The target is a DinB family protein from Bacteroidota. Its binding site is a mostly helical surface, rich in histidines and aromatic side chains and bordered by loops.

Target sequence: MRQAEKSEYPQHKYFSRYIEYSDSQDVIEMLIKQKEEVLFLMKNLSVEQQKYRYAEGKWSIQELLGHITDTERIFSYRSVCIARGEKNPLPGFDENEYMEAANFESQPFEDLLEQYRLVRESSIALYRSMTEDVASRMGNANGFAVSARAYAWAIAGHEAHHLSIIRERYLG

Starting design, a 68-residue minibinder: MNYEVIGVKKLGEDYGPSYTVRDDNGKLYEVLSMDQELVVYDVDTDKEIPTSEMKELVEKVREAAKNN

The predicted pose of the binder on its target:
Amino acid sequence: MRQAEKSEYPQHKYFSRYIEYSDSQDVIEMLIKQKEEVLFLMKNLSVEQQKYRYAEGKWSIQELLGHITDTERIFSYRSVCIARGEKNPLPGFDENEYMEAANFESQPFEDLLEQYRLVRESSIALYRSMTEDVASRMGNANGFAVSARAYAWAIAGHEAHHLSIIRERYLG
Amino acid sequence: MNYEVIGVKKLGEDYGPSYTVRDDNGKLYEVLSMDQELVVYDVDTDKEIPTSEMKELVEKVREAAKNN
């Protein structure tokens, strides 16, 4: 699946920063590669590393894993809705309210990692099923025009951003 | 250098507010709240500036965020 064209998403940096994060030519290949990177990295963390916060008020790596998974579920749901011709505004989410409600640190780390893996496999299967016409369909994300394809790139870019922060600030 | 937050805008539920900041020379910056991080842009060049170069600006934005 090719990069989204500029017309497929709002040009404001809140939308474009993650969508444009990588120079990859194929987001499905990127999602597969990043899945293997995340699985390898997370499987090799000690319990101390899983619970580590690099500063006051920051999430732990375990909470980041849950947040990445939650975000992928929501973004792929938006891709599905858009692909099915949904014209109503799609709701947003407050990441901090979701973090508090989820209580990811009370869950076994291995279970969170399995949820991540299954969600990623589901996303890959979804995007492989899309023709060029379906992927190019435009929907309504809170009053902004956005394609089903743009959310695939947003999933990949959002995760790549968090992975770079984990490597640099949590593990560096 | 002194910095003043002159505008605050929220674009939707997925993201925190963006801040427009002005320095003593009238130069403008846009600061985005993204996934627990602040991202600083030079408005004139549209280029990201590392937060390590903009510590005083970042502190002013954090103060403004506490008051909102």

Every structure here is computed, and every verdict on binding comes from a prediction about the interface, not a measurement. Each mutant is compared with the parent, the best design so far. Swaps always refer to the binder.

The first mutant combines p.Val39Met and p.Glu48His. Both original residues meet target Arg17, the valine by resting against it and the glutamate through a salt bridge. The modelled interaction gets weaker. No reliable bound arrangement emerges, so the cause is uncertain, though histidine is a poor substitute for a negative charge beside arginine.

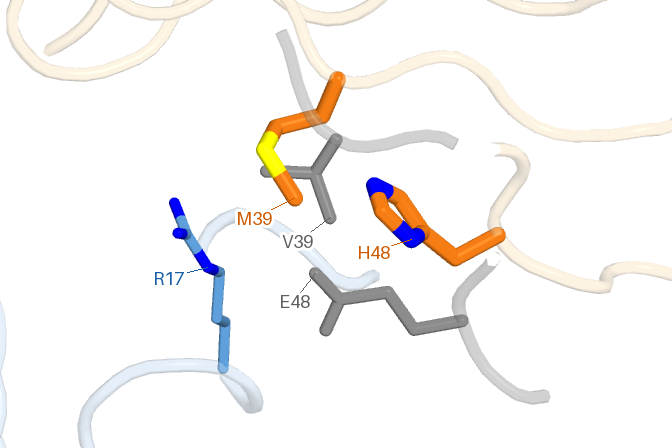
Swaps p.Val39Met and p.Glu48His beside target Arg17, with old side chains gray, new ones orange and target residues blue. In every panel, a dashed line is a polar contact in that particular model; the text follows the consensus of the predictions, so the two can differ.

Next come p.Leu32Trp and p.Gln36Met. The leucine lies against target Lys13 and Tyr14, while the glutamine hydrogen-bonds to the backbone of target Gly57 and Trp59. This pair is predicted to be damaging. The binder cannot be placed with confidence; either tryptophan's bulk or the loss of the glutamine amide could be responsible.

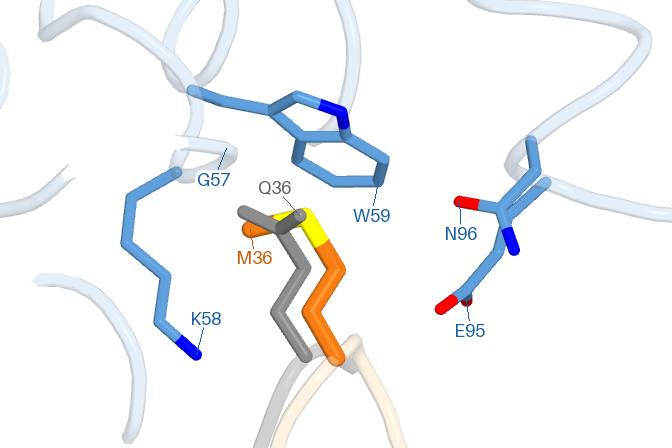
Swap p.Gln36Met near target Gly57, Lys58 and Trp59.

In p.Glu37Leu with p.Glu48Arg, two acids change. Binder Glu37 bonds to target Tyr54 and Arg169, and binder Glu48 pairs with target Arg17. The modelled interaction gets far weaker. The binding geometry is unresolved, but removing both salt bridges and setting one arginine opposite another is a plausible cause.

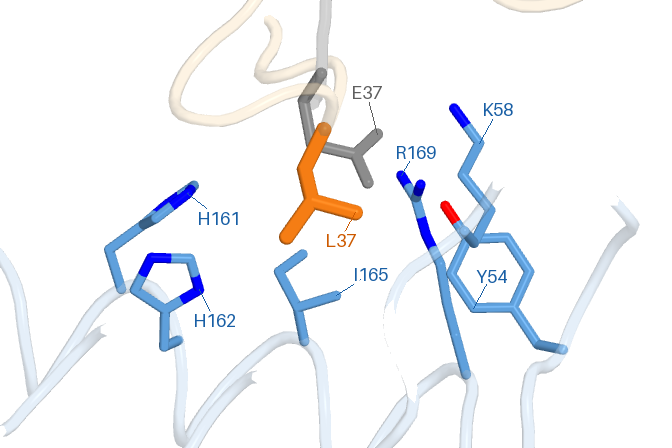
Swap p.Glu37Leu near target Tyr54, His161, Ile165 and Arg169.

The swap p.Asp35Ser changes a loop residue that hydrogen-bonds to target Tyr18, His67 and His158 and sits close to the like charge of target Glu95. It is predicted to be advantageous. Serine hydrogen-bonds to Glu95, so a likely repulsion becomes an attraction, apparently worth more than the aspartate's bonds. This mutant becomes the parent.

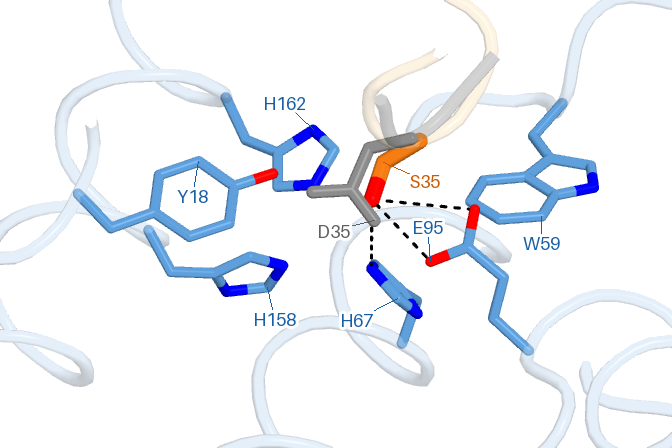
Swap p.Asp35Ser among target Tyr18, His67, Glu95 and His158.

The next mutant carries p.Met34Leu and p.Asp46Leu. The methionine nestles against target Tyr14, Arg17 and Tyr18, and the aspartate forms a salt bridge with target Lys13. A weaker modelled interaction results. Binder Leu34 keeps the same neighbours, whereas Leu46 only grazes the lysine. The missing ion pair is the more obvious suspect, though the swaps are not separated.

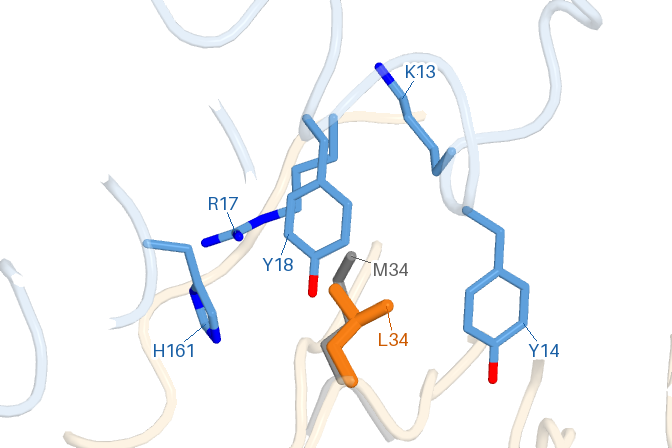
Swap p.Met34Leu beside target Tyr14, Arg17 and Tyr18.

With p.Pro17Thr, the change falls on a strand residue whose backbone hydrogen-bonds to target Tyr14. The swap is predicted to be damaging. Threonine makes no lasting contact, and binder Leu32 and Ser33 also lose touch with Tyr14. Proline's rigid ring may help shape the surface that receives this tyrosine.

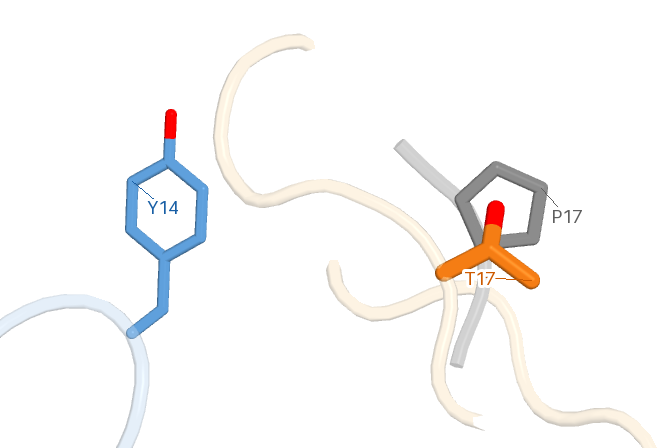
Swap p.Pro17Thr near target Tyr14.

Now p.Glu13Lys accompanies p.Leu32Tyr. The glutamate rests on target Gly92, and the leucine on target Lys13 and Tyr14. The modelled interaction gets stronger. The new lysine extends along target Gly92, Phe93 and Asp94, with its backbone bonding to target Asn142, while the tyrosine keeps the leucine's partners. A positive charge may suit this acidic stretch, although either swap could supply the gain. Both are carried forward.

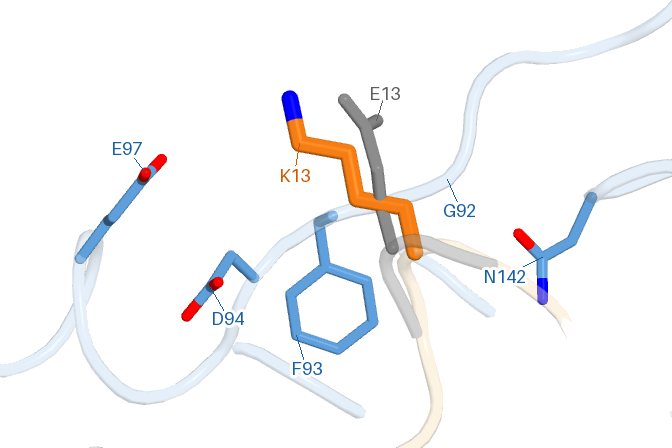
Swap p.Glu13Lys near target Gly92, Phe93, Asp94 and Asn142.

In the same loop lie p.Gly12Asn and p.Asp14Glu. The glycine scarcely reaches target Asn142; the aspartate pairs with target Arg78 and bonds to the backbone of target Phe93. Together the swaps are predicted to be advantageous. Asparagine hydrogen-bonds to both the side chain and backbone of Asn142, and glutamate keeps the salt bridge while also lying against target Gly92. Added bonding, longer reach or both may help, and the parent now includes both swaps.

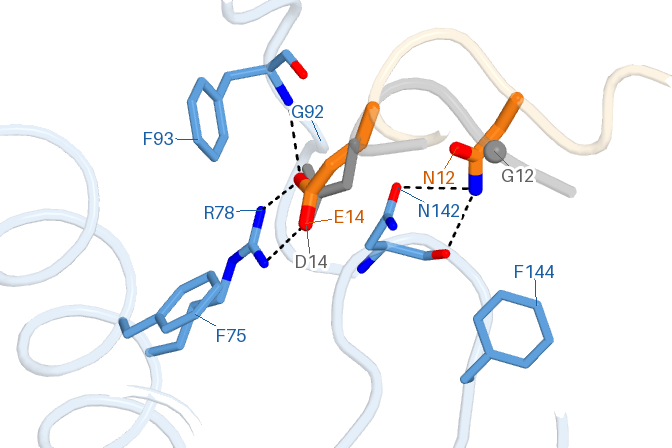
Swaps p.Asp14Glu and p.Gly12Asn near target Arg78, Phe93 and Asn142.

Another mutant joins p.Glu14Gln to p.Gln36Leu, replacing the partner of target Arg78 and the amide that bonds to the backbone of target Gly57 and Trp59. The modelled interaction gets much weaker. Binder Gln14 still bonds to target Phe93 but forms no salt bridge, and Leu36 stays against target Lys58 and Trp59 without side-chain hydrogen bonds. Similar bulk seems unable to replace the lost polar chemistry.

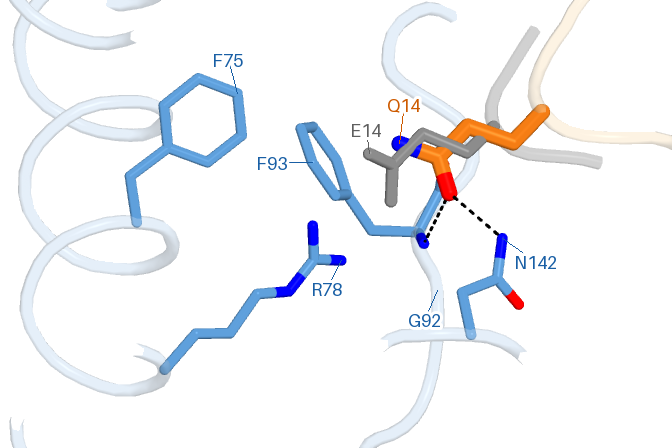
Swap p.Glu14Gln near target Arg78, Phe93 and Asn142.

The pair p.Ser35Asp and p.Asp46Gly alters the residues that bond to target Glu95 and Lys13, respectively. It is predicted to be damaging. The restored aspartate bonds to target Tyr18, His158 and His162 but brings its charge up to Glu95, and glycine gives up the salt bridge. Either could explain the decline.

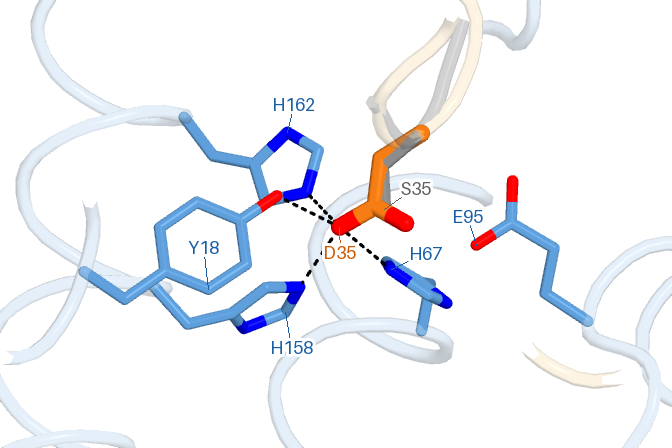
Swap p.Ser35Asp among target Tyr18, Glu95, His158 and His162.

Made alone, p.Ser35Asp again replaces the hydroxyl that bonds to target Glu95. The modelled interaction gets weaker. Aspartate bonds to target Tyr18, His67, His158 and His162, but binder Met34 loses its backbone bond to target His161. This swap is enough to cause a decline, and it suggests that a rich hydrogen-bond network need not repay the cost of crowding two acids together.

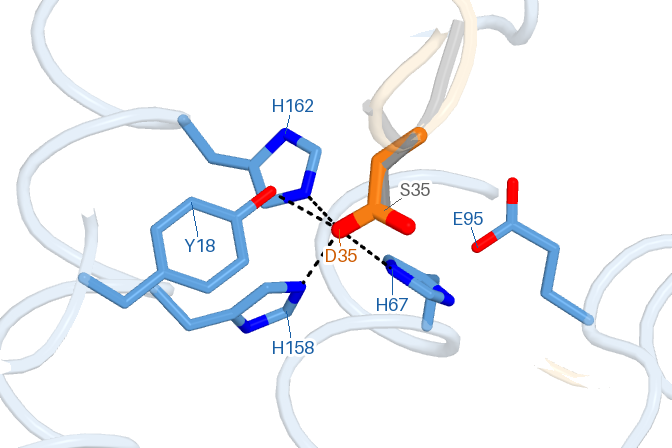
Swap p.Ser35Asp near target His67, Glu95, His158 and His162.

Next, p.Gly16Ala is paired with p.Glu37Leu. The glycine's backbone bonds to target Tyr14, and the glutamate bonds to target Tyr54 while lying against His161 and Ile165. The combination is predicted to be damaging. Alanine keeps the backbone bond, and leucine keeps the histidine and isoleucine contacts but loses Tyr54. That loss may matter, as may the added methyl group, since binder Lys13 also leaves target Gly92 and Phe93.

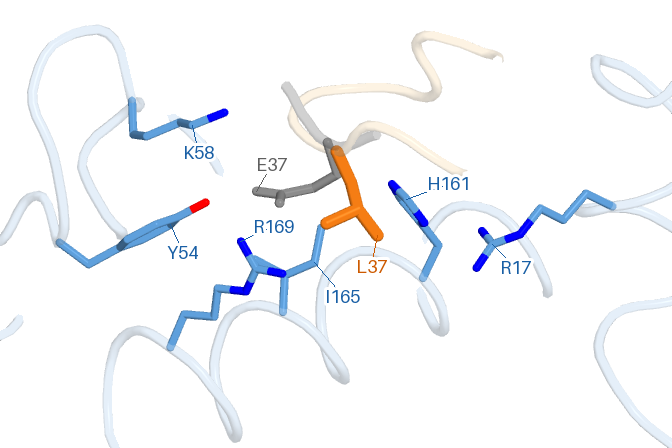
Swap p.Glu37Leu near target Tyr54, His161 and Ile165.

The swaps p.Ser33Ile and p.Met34Tyr are neighbours on a strand. The serine just brushes target Tyr14, and the methionine lies against target Lys13, Tyr14 and Arg17. Here the modelled interaction gets weaker. The new tyrosine adds contact with target Tyr18 and the isoleucine backbone bonds to Tyr14, but binder Leu11 and Ser18 lose their hold on Tyr14. The larger side chains may disturb the fit around that ring.

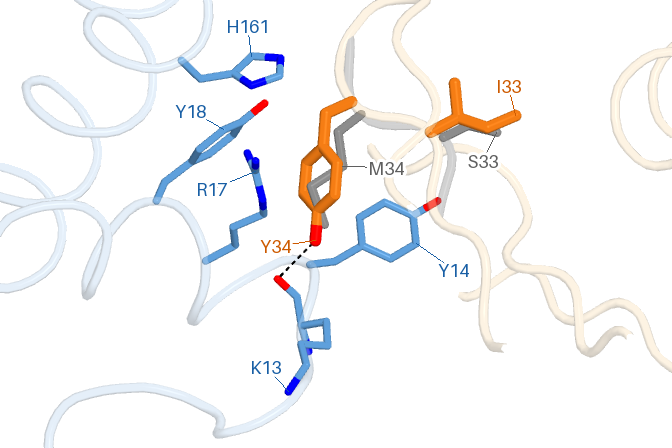
Swaps p.Met34Tyr and p.Ser33Ile near target Lys13, Tyr14, Arg17 and Tyr18.

With p.Tyr32Phe, a hydroxyl is removed from the ring that lies against target Lys13 and Tyr14. The swap is predicted to be tolerated, with essentially no change. Phenylalanine touches target His12 and Lys13, and binder Asn12 loses its bonds to target Asn142. Neither the hydroxyl nor those bonds appear essential. The parent keeps tyrosine.

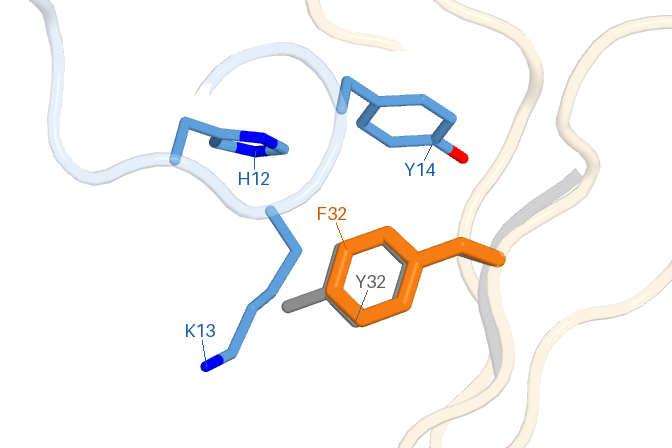
Swap p.Tyr32Phe beside target His12, Lys13 and Tyr14.

In p.Ser35Lys with p.Gln36Leu, the residues replaced bond to target Glu95 and to the target loop from Gly57 to Trp59. The prediction is that this is severely damaging. Lysine forms a salt bridge with Glu95, but leucine leaves the loop and touches target Leu64. The lysine may be too long for this space, or the lost glutamine bonds may outweigh the new ion pair.

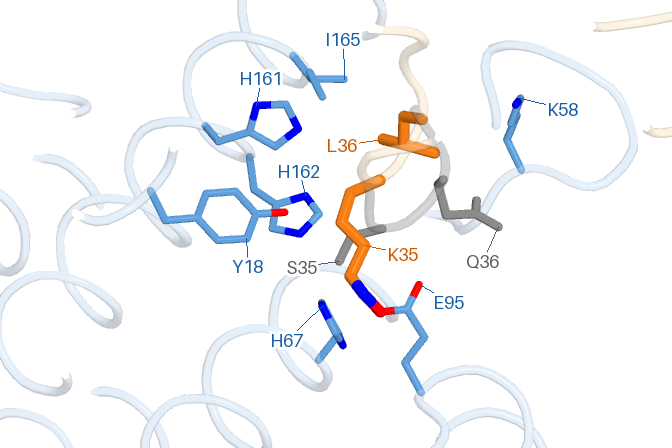
Swaps p.Ser35Lys and p.Gln36Leu near target Lys58, Glu95 and His162.

A further mutant has p.Glu14Asp and p.Val39Tyr, changing the acid paired with target Arg78 and the valine against target Arg17. The modelled interaction gets far weaker. Aspartate retains the salt bridge but no longer lies against target Phe93 and Asn142, while tyrosine adds a hydrogen bond to target His161. Since aspartate served in earlier parents, the bulky tyrosine is also suspect, but the contacts do not explain so large a drop.

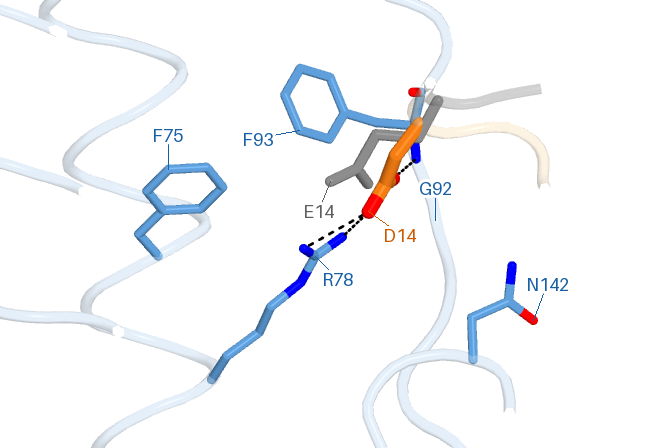
Swap p.Glu14Asp near target Arg78, Phe93 and Asn142.

Then p.Lys13Glu is combined with p.Glu14Gln. Both old residues lie along target Gly92 and Phe93, and the glutamate pairs with target Arg78. These swaps are predicted to be highly damaging. Binder Glu13 finds no stable partner, and Gln14 touches only Gly92. The loop seems to lose its grip, probably through the missing salt bridge, a negative charge near target Asp94, or both.

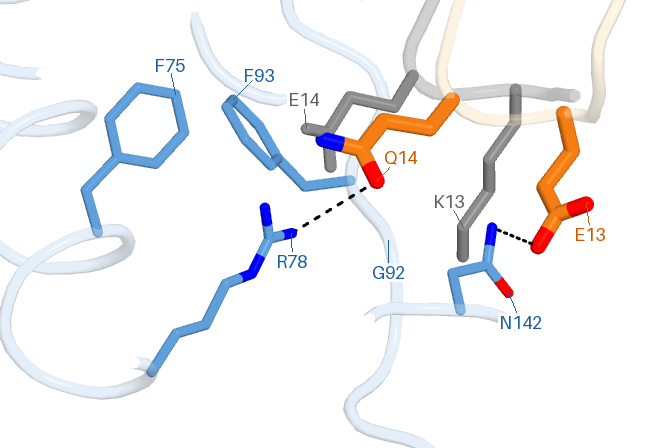
Swaps p.Glu14Gln and p.Lys13Glu near target Arg78, Gly92 and Phe93.

The swaps p.Tyr32Lys and p.Tyr41Glu replace two rings that flank target Lys13, the first also touching target Tyr14. The modelled interaction gets weaker. Both new side chains keep those partners, but the glutamate forms no salt bridge. Flexible, charged chains probably cover this patch less well than aromatic rings.

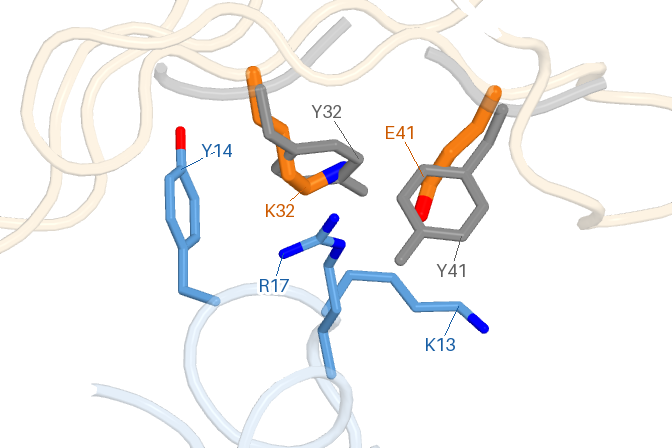
Swaps p.Tyr32Lys and p.Tyr41Glu near target Lys13, Tyr14 and Arg17.

The best design overall carries p.Gly12Asn, p.Glu13Lys, p.Asp14Glu, p.Leu32Tyr and p.Asp35Ser. Its modelled interaction is far stronger than that of the starting design, and its interface is predicted with confidence.

Final sequence: MNYEVIGVKKLNKEYGPSYTVRDDNGKLYEVYSMSQELVVYDVDTDKEIPTSEMKELVEKVREAAKNN

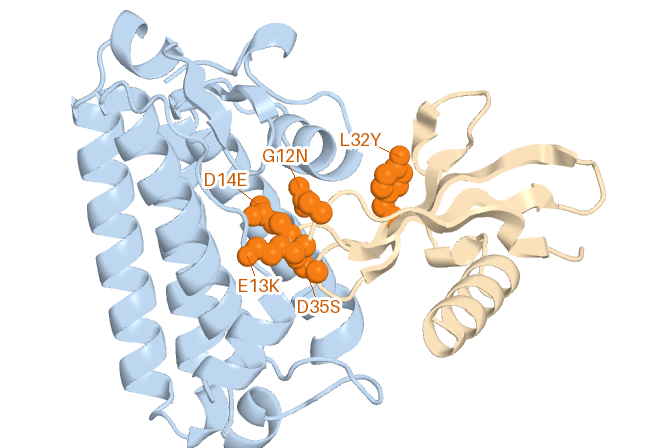
The final complex, with the target pale blue, the binder pale orange and side chains that differ from the start shown as orange spheres.

The predictions favor a small, neutral hydrogen-bond donor at binder position 35, facing target Glu95. They also favor an acid at position 14 for target Arg78, best as glutamate in a loop with binder Asn12 and Lys13. Around target Lys13 and Tyr14, the preferred binder has Pro17, Met34, Tyr41 and a tyrosine or phenylalanine at 32. It keeps Gln36 for the backbone of the target's Gly57 to Trp59 loop, Val39 against target Arg17, and acids at 37, 46 and 48 for target Tyr54, Lys13 and Arg17, respectively. Many of these preferences rest on paired swaps and are less certain than those at binder positions 17 and 35.

The predictions argue against placing an acid beside target Glu95, neutralizing the binder's salt bridges, trading its hydrogen-bonding side chains at 36 and 37 for hydrophobic ones, or adding bulk at 34 and 39, even when the new residue makes extra contacts.